The target was a bacterial two-component system response regulator.

Target sequence: MKKILIVEDQEEIRELIRVTLEFDDYDIQEAPNGDEGLRKAASFRPDLILLDVMMPGGLNGLQVCQRIKSDAALKRTKVILLTARGQEADRQAGLQAGADEYLIKPFSPLELMKVIGKVIR

Starting nanobody, numbered sequentially along the chain: EVQLVESGGGLVEAGGSLRLSCVASGLTSSILVLAWFRQVPGQEREFVSHIRWATGRTYYADSVKGRFTISRDNAKNAMYLQMNELKPDDTAVYYCAASSVITAEYSRPEYYAFWGQGTQVTVSS

Backbone model:
């Protein structure tokens, strides 16, 4: 059973992502901000993190991604960034942070599942 | 293919009640939200209410909160709008709509790909 962590500050989007993923056999946890996302990444050891870039308060998603990819215990964890920004700037920033893929909001359940399939099996 | 058919519109006196129905066919697991919008000729469609199809969570425009209740019956693939304490300002064509995108902005009609033909509600003073 693959383990997915959803890190997203907007509860409505987090709920919709969870509902979409519940059609498959995933072990799902959620975090509402970057700091809790890092804490749960360390304890849950997910196979995949769905990670919103724009989170208010502490760490944003690019900073979280950087920390995950720098952590030897989490080097195998895949990261898909969720972003509302233009493709060029977000793609380059995501590549520099080590993200495996990205999705531009809003996206469909089919688009989400397609990207997940690229990075985990 | 998703198809949405509204019914239950009509003429009603101010202060009265009306119940709208939307029967959906062809709903897939990609449909996340069903909603009611309304439109007065010459104006843009106005958000009324939406419901999360999987969970039943509801949301209402401020102008109808406390007077309108959205509900669903998953066995019948139907959504309802109970409209109480109707006012002349509620006069409009009411549309059922369905969305297949993940967003926090379900009050915006551009995130709905599927629409019914509408049902007229007229509230007389």
């Amino acid at each position: 059973m693959k383990k997915i962590l959803i890190v997203e500050d907007q509860e409505e989007i987090r709920e919709l992502i969870r509902v979409t993923l519940e059609f498959d056999d995933y072990d799902i946890q959620e975090a509402p901000n970057g700091d809790e996302g890092l804490r749960k990444a360390a304890s849950f050891r997910p196979d995949l993190i769905l990670l919103d870039v724009m989170m208010p308060g502490g760490l944003n998603g690019l900073q979280v991604c950087q920390r995950i990819k720098s952590d030897a215990a989490l080097k195998r964890t895949k990261v898909i960034l969720l972003t509302a920004r233009g493709q060029e700037a977000d793609r380059q920033a995501g590549l520099q942070a080590g993200a495996d893929e990205y999705l531009i909001k809003p996206f469909s359940p089919l688009e989400l599942m397609k990207v997940i399939g690229k990075v985990i099996r | 293919e998703v198809q949405l058919v509204e019914s239950g519109g009509g003429l009603v006196e101010a202060g009265g009640s009306l119940r709208l129905s939307c029967v959906a066919s062809g709903l897939t697991s990609s449909i996340l939200v069903l909603a009611w919008f309304r439109q007065v000729p010459g104006q843009e469609r106005e958000f009324v209410s939406h419901i999360r199809w999987a969970t039943g969570r509801t949301y209402y425009a401020d102008s109808v909160k406390g007077r309108f209740t959205i509900s669903r019956d998953n066995a019948k693939n139907a959504m309802y709008l109970q409209m109480n304490e109707l006012k002349p300002d509620d006069t409009a064509v009411y549309y059922c709509a369905a969305s297949s995108v993940i967003t926090a902005e379900y009050s915006r009609p551009e995130y709905y790909a599927f629409w019914g033909q509408g049902t007229q509600v007229t509230v007389s003073s």

All structures and binding effects here were predicted from computer-built interfaces, and none was measured.

The first step changed Y to W at position 106, in the binder's CDR3 loop, and at a quick pass the mutation seemed to help predicted binding. Y106 had rested against the target's L16, and W106 kept that contact while also reaching the target's E12. Elsewhere, binder T55 gained a hydrogen bond to target E15, and binder R52 lost contact with L16. The new ring may have suited the nonpolar surface formed by a leucine and the carbon stem of a glutamate. This variant became the parent, the design on which further mutations were made.

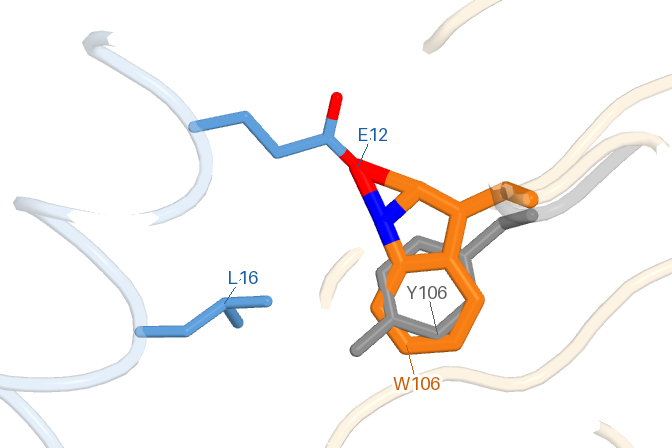
Y to W at binder position 106 beside target E12 and L16, with the old side chain in gray, the new one in orange and the target's residues in blue. Only one of the repeated predictions is pictured each time, with dashes for its possible hydrogen bonds; some don't hold up in repeat predictions, and the text doesn't count them.

Next came L to F at position 32, in CDR1. Against the target, this variant was predicted to perform worse than the parent. F32 touched the same target residues as the leucine had, L16 and P109, so the ring found no new partner. Meanwhile the binder's CDR2 loosened: R52 came away from target E12, A54 from target V19, and T55 lost its hydrogen bond to E15. The bulkier side chain probably nudged the neighbouring loop out of place, and L32 stayed.

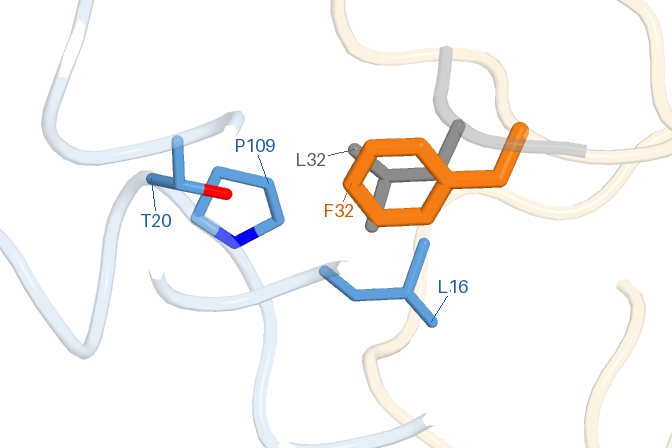
L to F at binder position 32, with target L16, T20 and P109.

The third step changed R to E at position 52, in CDR2, and the upshot was a variant expected to bind worse. R52 had lain against the target's E12 and E15 and formed a salt bridge with E15. E52 touched target L16, but it placed a negative charge near both glutamates. Binder H50 gained a hydrogen bond to E12, while T55 lost its own to E15. Trading attraction for repulsion at this acidic patch was the likely cost, and the mutation was dropped.

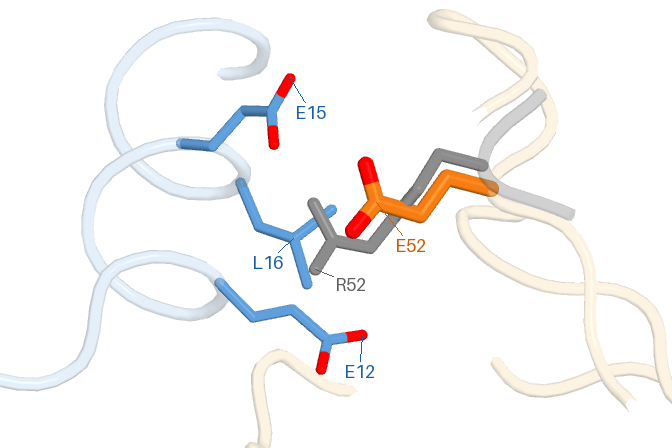
R to E at binder position 52, with target E12, E15 and L16.

With the parent as the baseline, I to M at position 102, in CDR3, sharply lowered predicted affinity. I102 had nestled among the target's I13, L16, I17, F107 and P109, its backbone hydrogen-bonded to that of F107. M102 kept the backbone bond and most of those neighbours, but exchanged I13 for target T20, and binder T55 again lost its bond to E15. These shifts looked modest for so large a drop. Although both side chains are hydrophobic, the branched, stiffer isoleucine may have filled the site in a way that flexible methionine could not. I102 was retained.

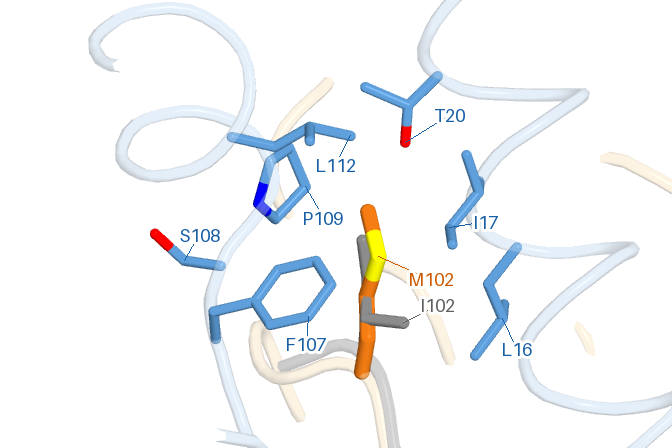
I to M at binder position 102, among target L16, I17, T20, F107, S108, P109 and L112.

Changing Y to D at position 111, in CDR3, appeared in the predictions to render the binder far less potent than the parent. Y111 had leaned on the target's P106, a common pairing of an aromatic ring with proline. The variant could not be placed reliably on the target, so its contacts were unknown. Plausibly, a short, charged aspartate was a poor cover for the nonpolar proline ring. The parent was unchanged.

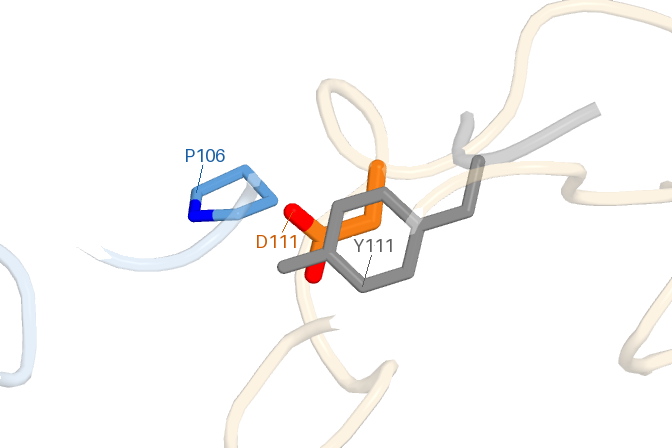
Y to D at binder position 111, with target P106.

The next entry combined R to A at position 52 and Y to E at position 59, both in CDR2, with I to R at position 102: a large predicted regression from the parent. The binder settled into a different pose. A52 held no lasting contact in place of the arginine's salt bridge, and neither did E59, where the tyrosine had grazed target E12. R102 left the hydrophobic site and the backbone pairing with target F107, making a backbone hydrogen bond to target Q96 instead. The cost of burying a charge at position 102 was a reasonable suspect, but the three effects could not be separated. None of the mutations was kept.

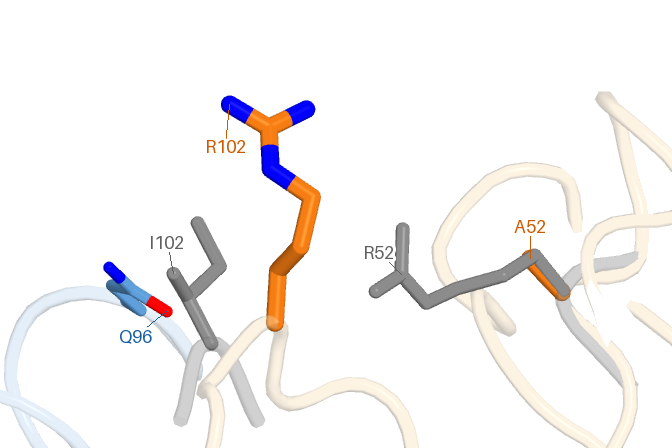
I to R at binder position 102 and R to A at position 52, with target Q96 and the old binder laid onto the new pose.

On a quick look, T to Y at position 103, in CDR3, seemed to hurt predicted binding badly. T103 had only brushed the target's I13, L16 and P106. Y103 pressed against target E8, I13, L82, K105, P106 and F107, and made a hydrogen bond to E8. In the binder's CDR2, however, R52 lost its salt bridge to target E15, R57 lost its bridge to target E11, and T55 lost its hydrogen bond. The large ring may have acted as a wedge, gaining local contact at the expense of polar bonds elsewhere. T103 remained.

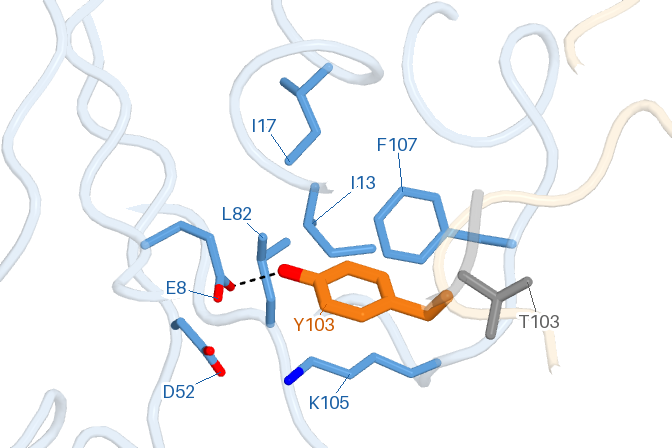
T to Y at binder position 103, with target E8, I13, I17, D52, L82, K105 and F107.

The eighth step made three mutations together: R to L at position 52 in CDR2, and A to G at position 104 and Y to M at position 111 in CDR3. Against the target, the modelled variant performed better than the parent. L52 gave up the salt bridge to target E15 and lay against target E12 and L16. G104 skimmed target Q10 and I13, where alanine had sat firmly on I13, and M111 took over the contact with target P106. Binder H50 also gained a hydrogen bond to E12, and binder R57 settled against the target's E11 and E15. A closer fit of CDR2 may have made up for the lost bridge, though no single mutation could be credited. All three passed into the new parent.

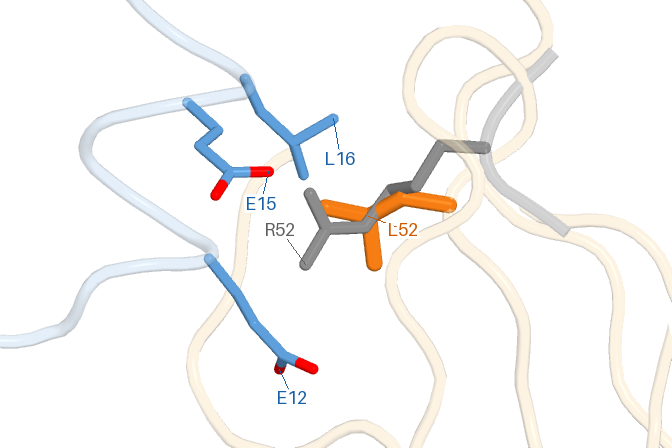
R to L at binder position 52, with target E12, E15 and L16.

As for R to W at position 57, in CDR2, the story was weaker predicted binding. R57 had stretched along the target's E11, E12 and E15, forming salt bridges with E11 and E15. W57 still touched those two, but had no charge to offer them. Binder T55 went from a hydrogen bond with E15 to simple contact, and binder T103 came off target P106. The result suggested that this acidic stretch of helix favored a positive charge over a broad ring, and R57 was kept.

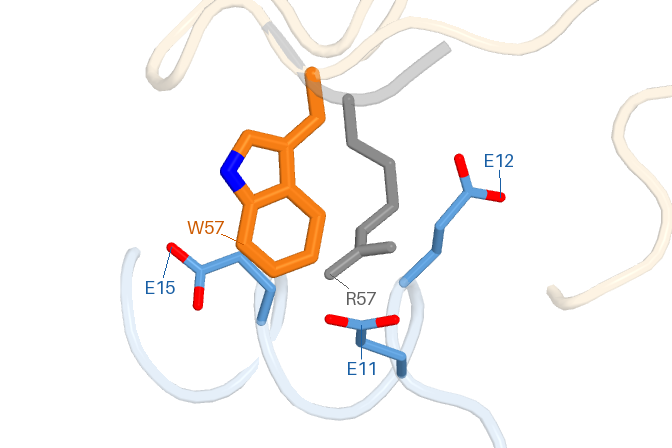
R to W at binder position 57, with target E11, E12 and E15.

Taking the parent as the baseline, M to R at position 111 lowered computed affinity. M111 had covered the target's P106, whereas R111 found no stable partner. Tyrosine and methionine had both made this contact, and replacements of either charge had now fared worse. The position therefore seemed to need a largely nonpolar side chain, perhaps because charged ones prefer to stay in water. M111 stayed.

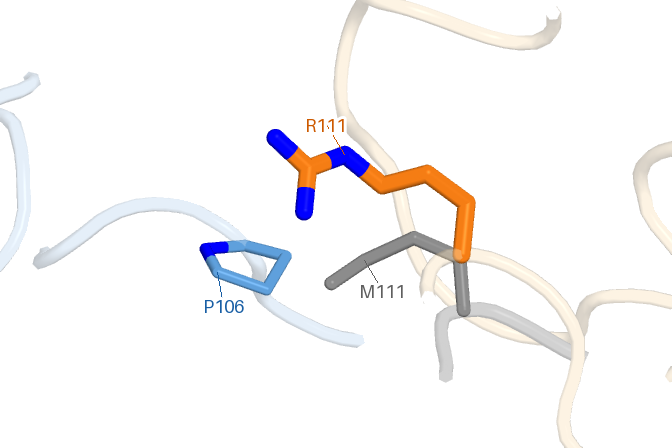
M to R at binder position 111, with target P106.

Changing T to A at position 55, in CDR2, was predicted to leave the binder less potent than the parent. T55 had made a hydrogen bond to the target's E15, and alanine, having no hydroxyl, hardly reached that residue. Binder T103 also lost its contact with target P106. The small polar side chain was probably doing useful work, since a hydroxyl is a good donor to a carboxylate, and T55 was retained.

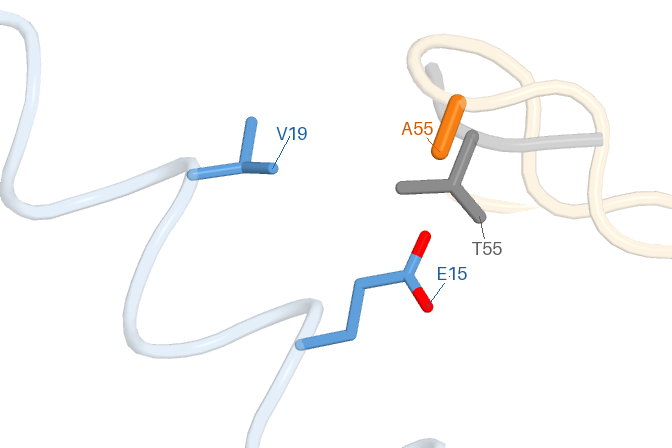
T to A at binder position 55, with target E15 and V19.

The following entry was S to F at position 100, in CDR3: a predicted improvement on the parent. Both the serine and the phenylalanine made only glancing contact with the target's S108 and P109, and no contacts changed elsewhere, so they did not explain the gain. An effect on the shape of the loop was possible but unproven. F100 was carried forward.

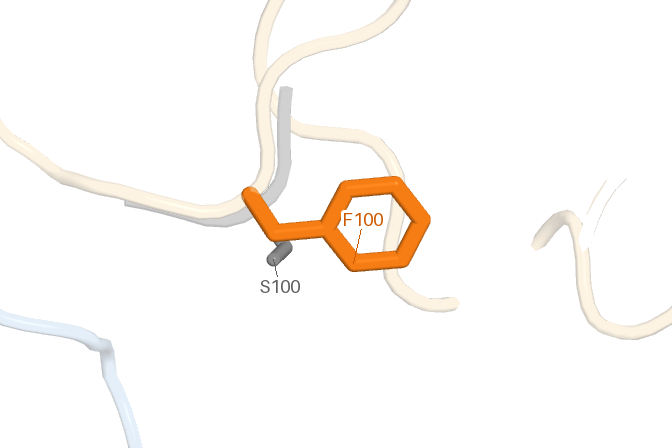
S to F at binder position 100, with no target residue close enough to be drawn.

A quick reading of I to W at position 102 was that it greatly hurt predicted binding. In the parent, I102 sat among the target's I13, L16, I17 and F107 and held the backbone bond to F107. With tryptophan, no dependable arrangement of the complex emerged. The double ring was probably too big for the site, which, together with the methionine result, implied that shape mattered here as well as hydrophobicity. The mutation was discarded.

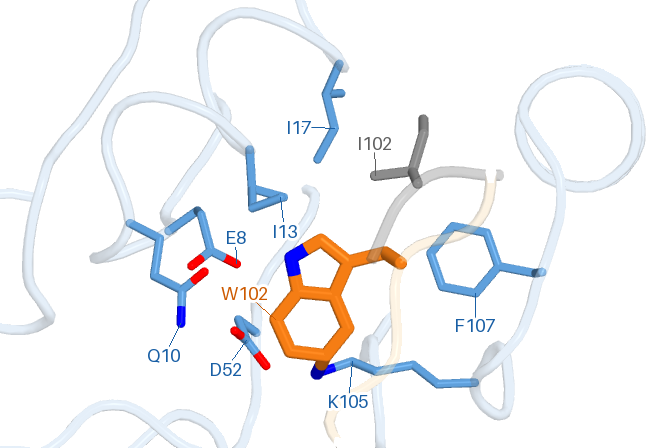
I to W at binder position 102, with target E8, Q10, I13, I17, D52, K105 and F107.

Another step changed G to I at position 104, and against the target this variant was computed to perform worse than the parent. I104 made full contact with target Q10 and I13, which glycine had only skimmed, and binder L52 gained contact with target E15. These added contacts did not account for the decline. A branched side chain may have strained a part of CDR3 where small residues had sat comfortably, and G104 remained.

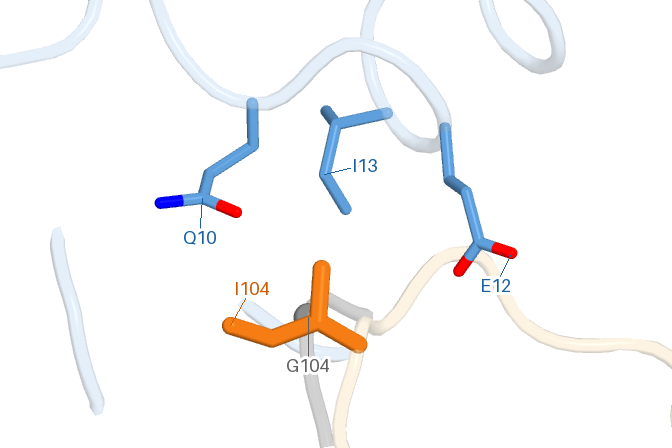
G to I at binder position 104, with target Q10, E12 and I13.

Then L to V at position 52, F to V at position 100 and I to N at position 102 were made together, and the upshot was far weaker predicted binding. In the parent, L52 had touched target E12 and L16, F100 had grazed target S108 and P109, and I102 had filled the hydrophobic site. The variant's placement was too uncertain for new contacts to be read. A polar asparagine in that site was a plausible cause, but either valine could have contributed. All three were dropped.

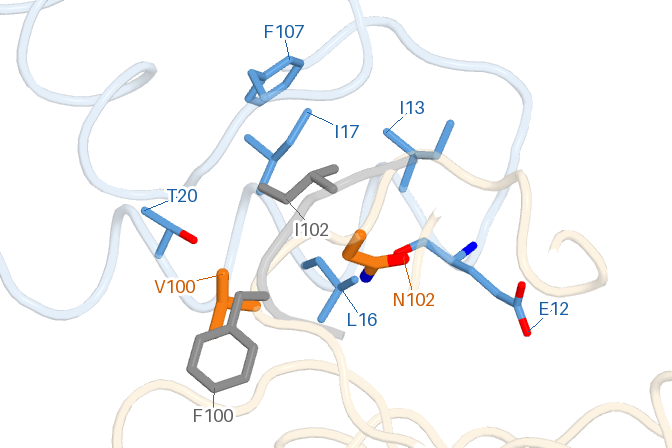
I to N at binder position 102 and F to V at position 100, with the variant laid onto the parent's pose beside target E12, I13, L16, I17, T20 and F107.

Relative to the parent, W to F at position 106 raised predicted affinity. F106 lay against the target's E12 and L16, just as tryptophan had. In the binder's CDR2, L52 gained contact with target E15 and Y59 with E12, while R57 lost its contact with E12. The smaller ring may have covered the same patch while letting its neighbours settle. Size alone could not explain both results at this position, since tryptophan had earlier beaten tyrosine, so the absence of tyrosine's hydroxyl may also have mattered. F106 was kept.

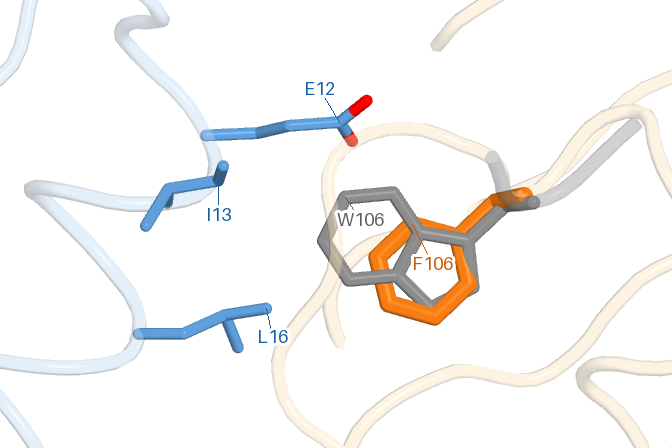
W to F at binder position 106, with target E12, I13 and L16.

That variant was the best design overall and was predicted to bind far better than the starting nanobody, with a confidently modelled interface. It carried R to L at position 52, S to F at position 100, A to G at position 104, Y to F at position 106 and Y to M at position 111.

Final sequence: EVQLVESGGGLVEAGGSLRLSCVASGLTSSILVLAWFRQVPGQEREFVSHILWATGRTYYADSVKGRFTISRDNAKNAMYLQMNELKPDDTAVYYCAASFVITGEFSRPEMYAFWGQGTQVTVSS

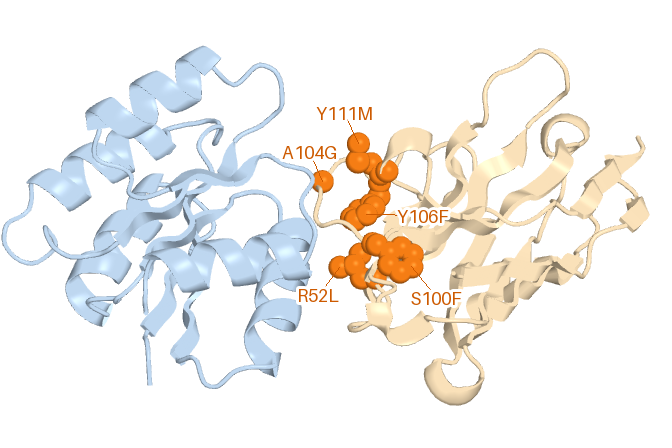
The whole final complex, with the target in pale blue, the binder in pale orange and the side chains that differ from the start as orange spheres.

Taken together, the predictions favored a binder anchored by isoleucine at position 102, fitted among the target's I13, L16, I17 and F107 and paired with the backbone of F107. Around that anchor they favored nonpolar side chains: phenylalanine at 106 over target E12 and L16, leucine at 32 on target P109, and methionine or tyrosine at 111 on target P106. Phenylalanine at 100 also helped, for unclear reasons. Facing the target's acidic E11, E12 and E15, they favored a positive charge at binder position 57 and a hydrogen-bond donor at 55, with binder H50 bonding to E12. Position 52 could do without its charge, although leucine was introduced only alongside other mutations.

The predictions disfavored every variant that replaced the binder's I102, as well as a negative charge at 52, either charge at 111, and added bulk at 32, 103 or 104. Extra contact alone was no guarantee of better predicted binding, especially when it came with the loss of polar bonds between CDR2 and the target's acidic helix.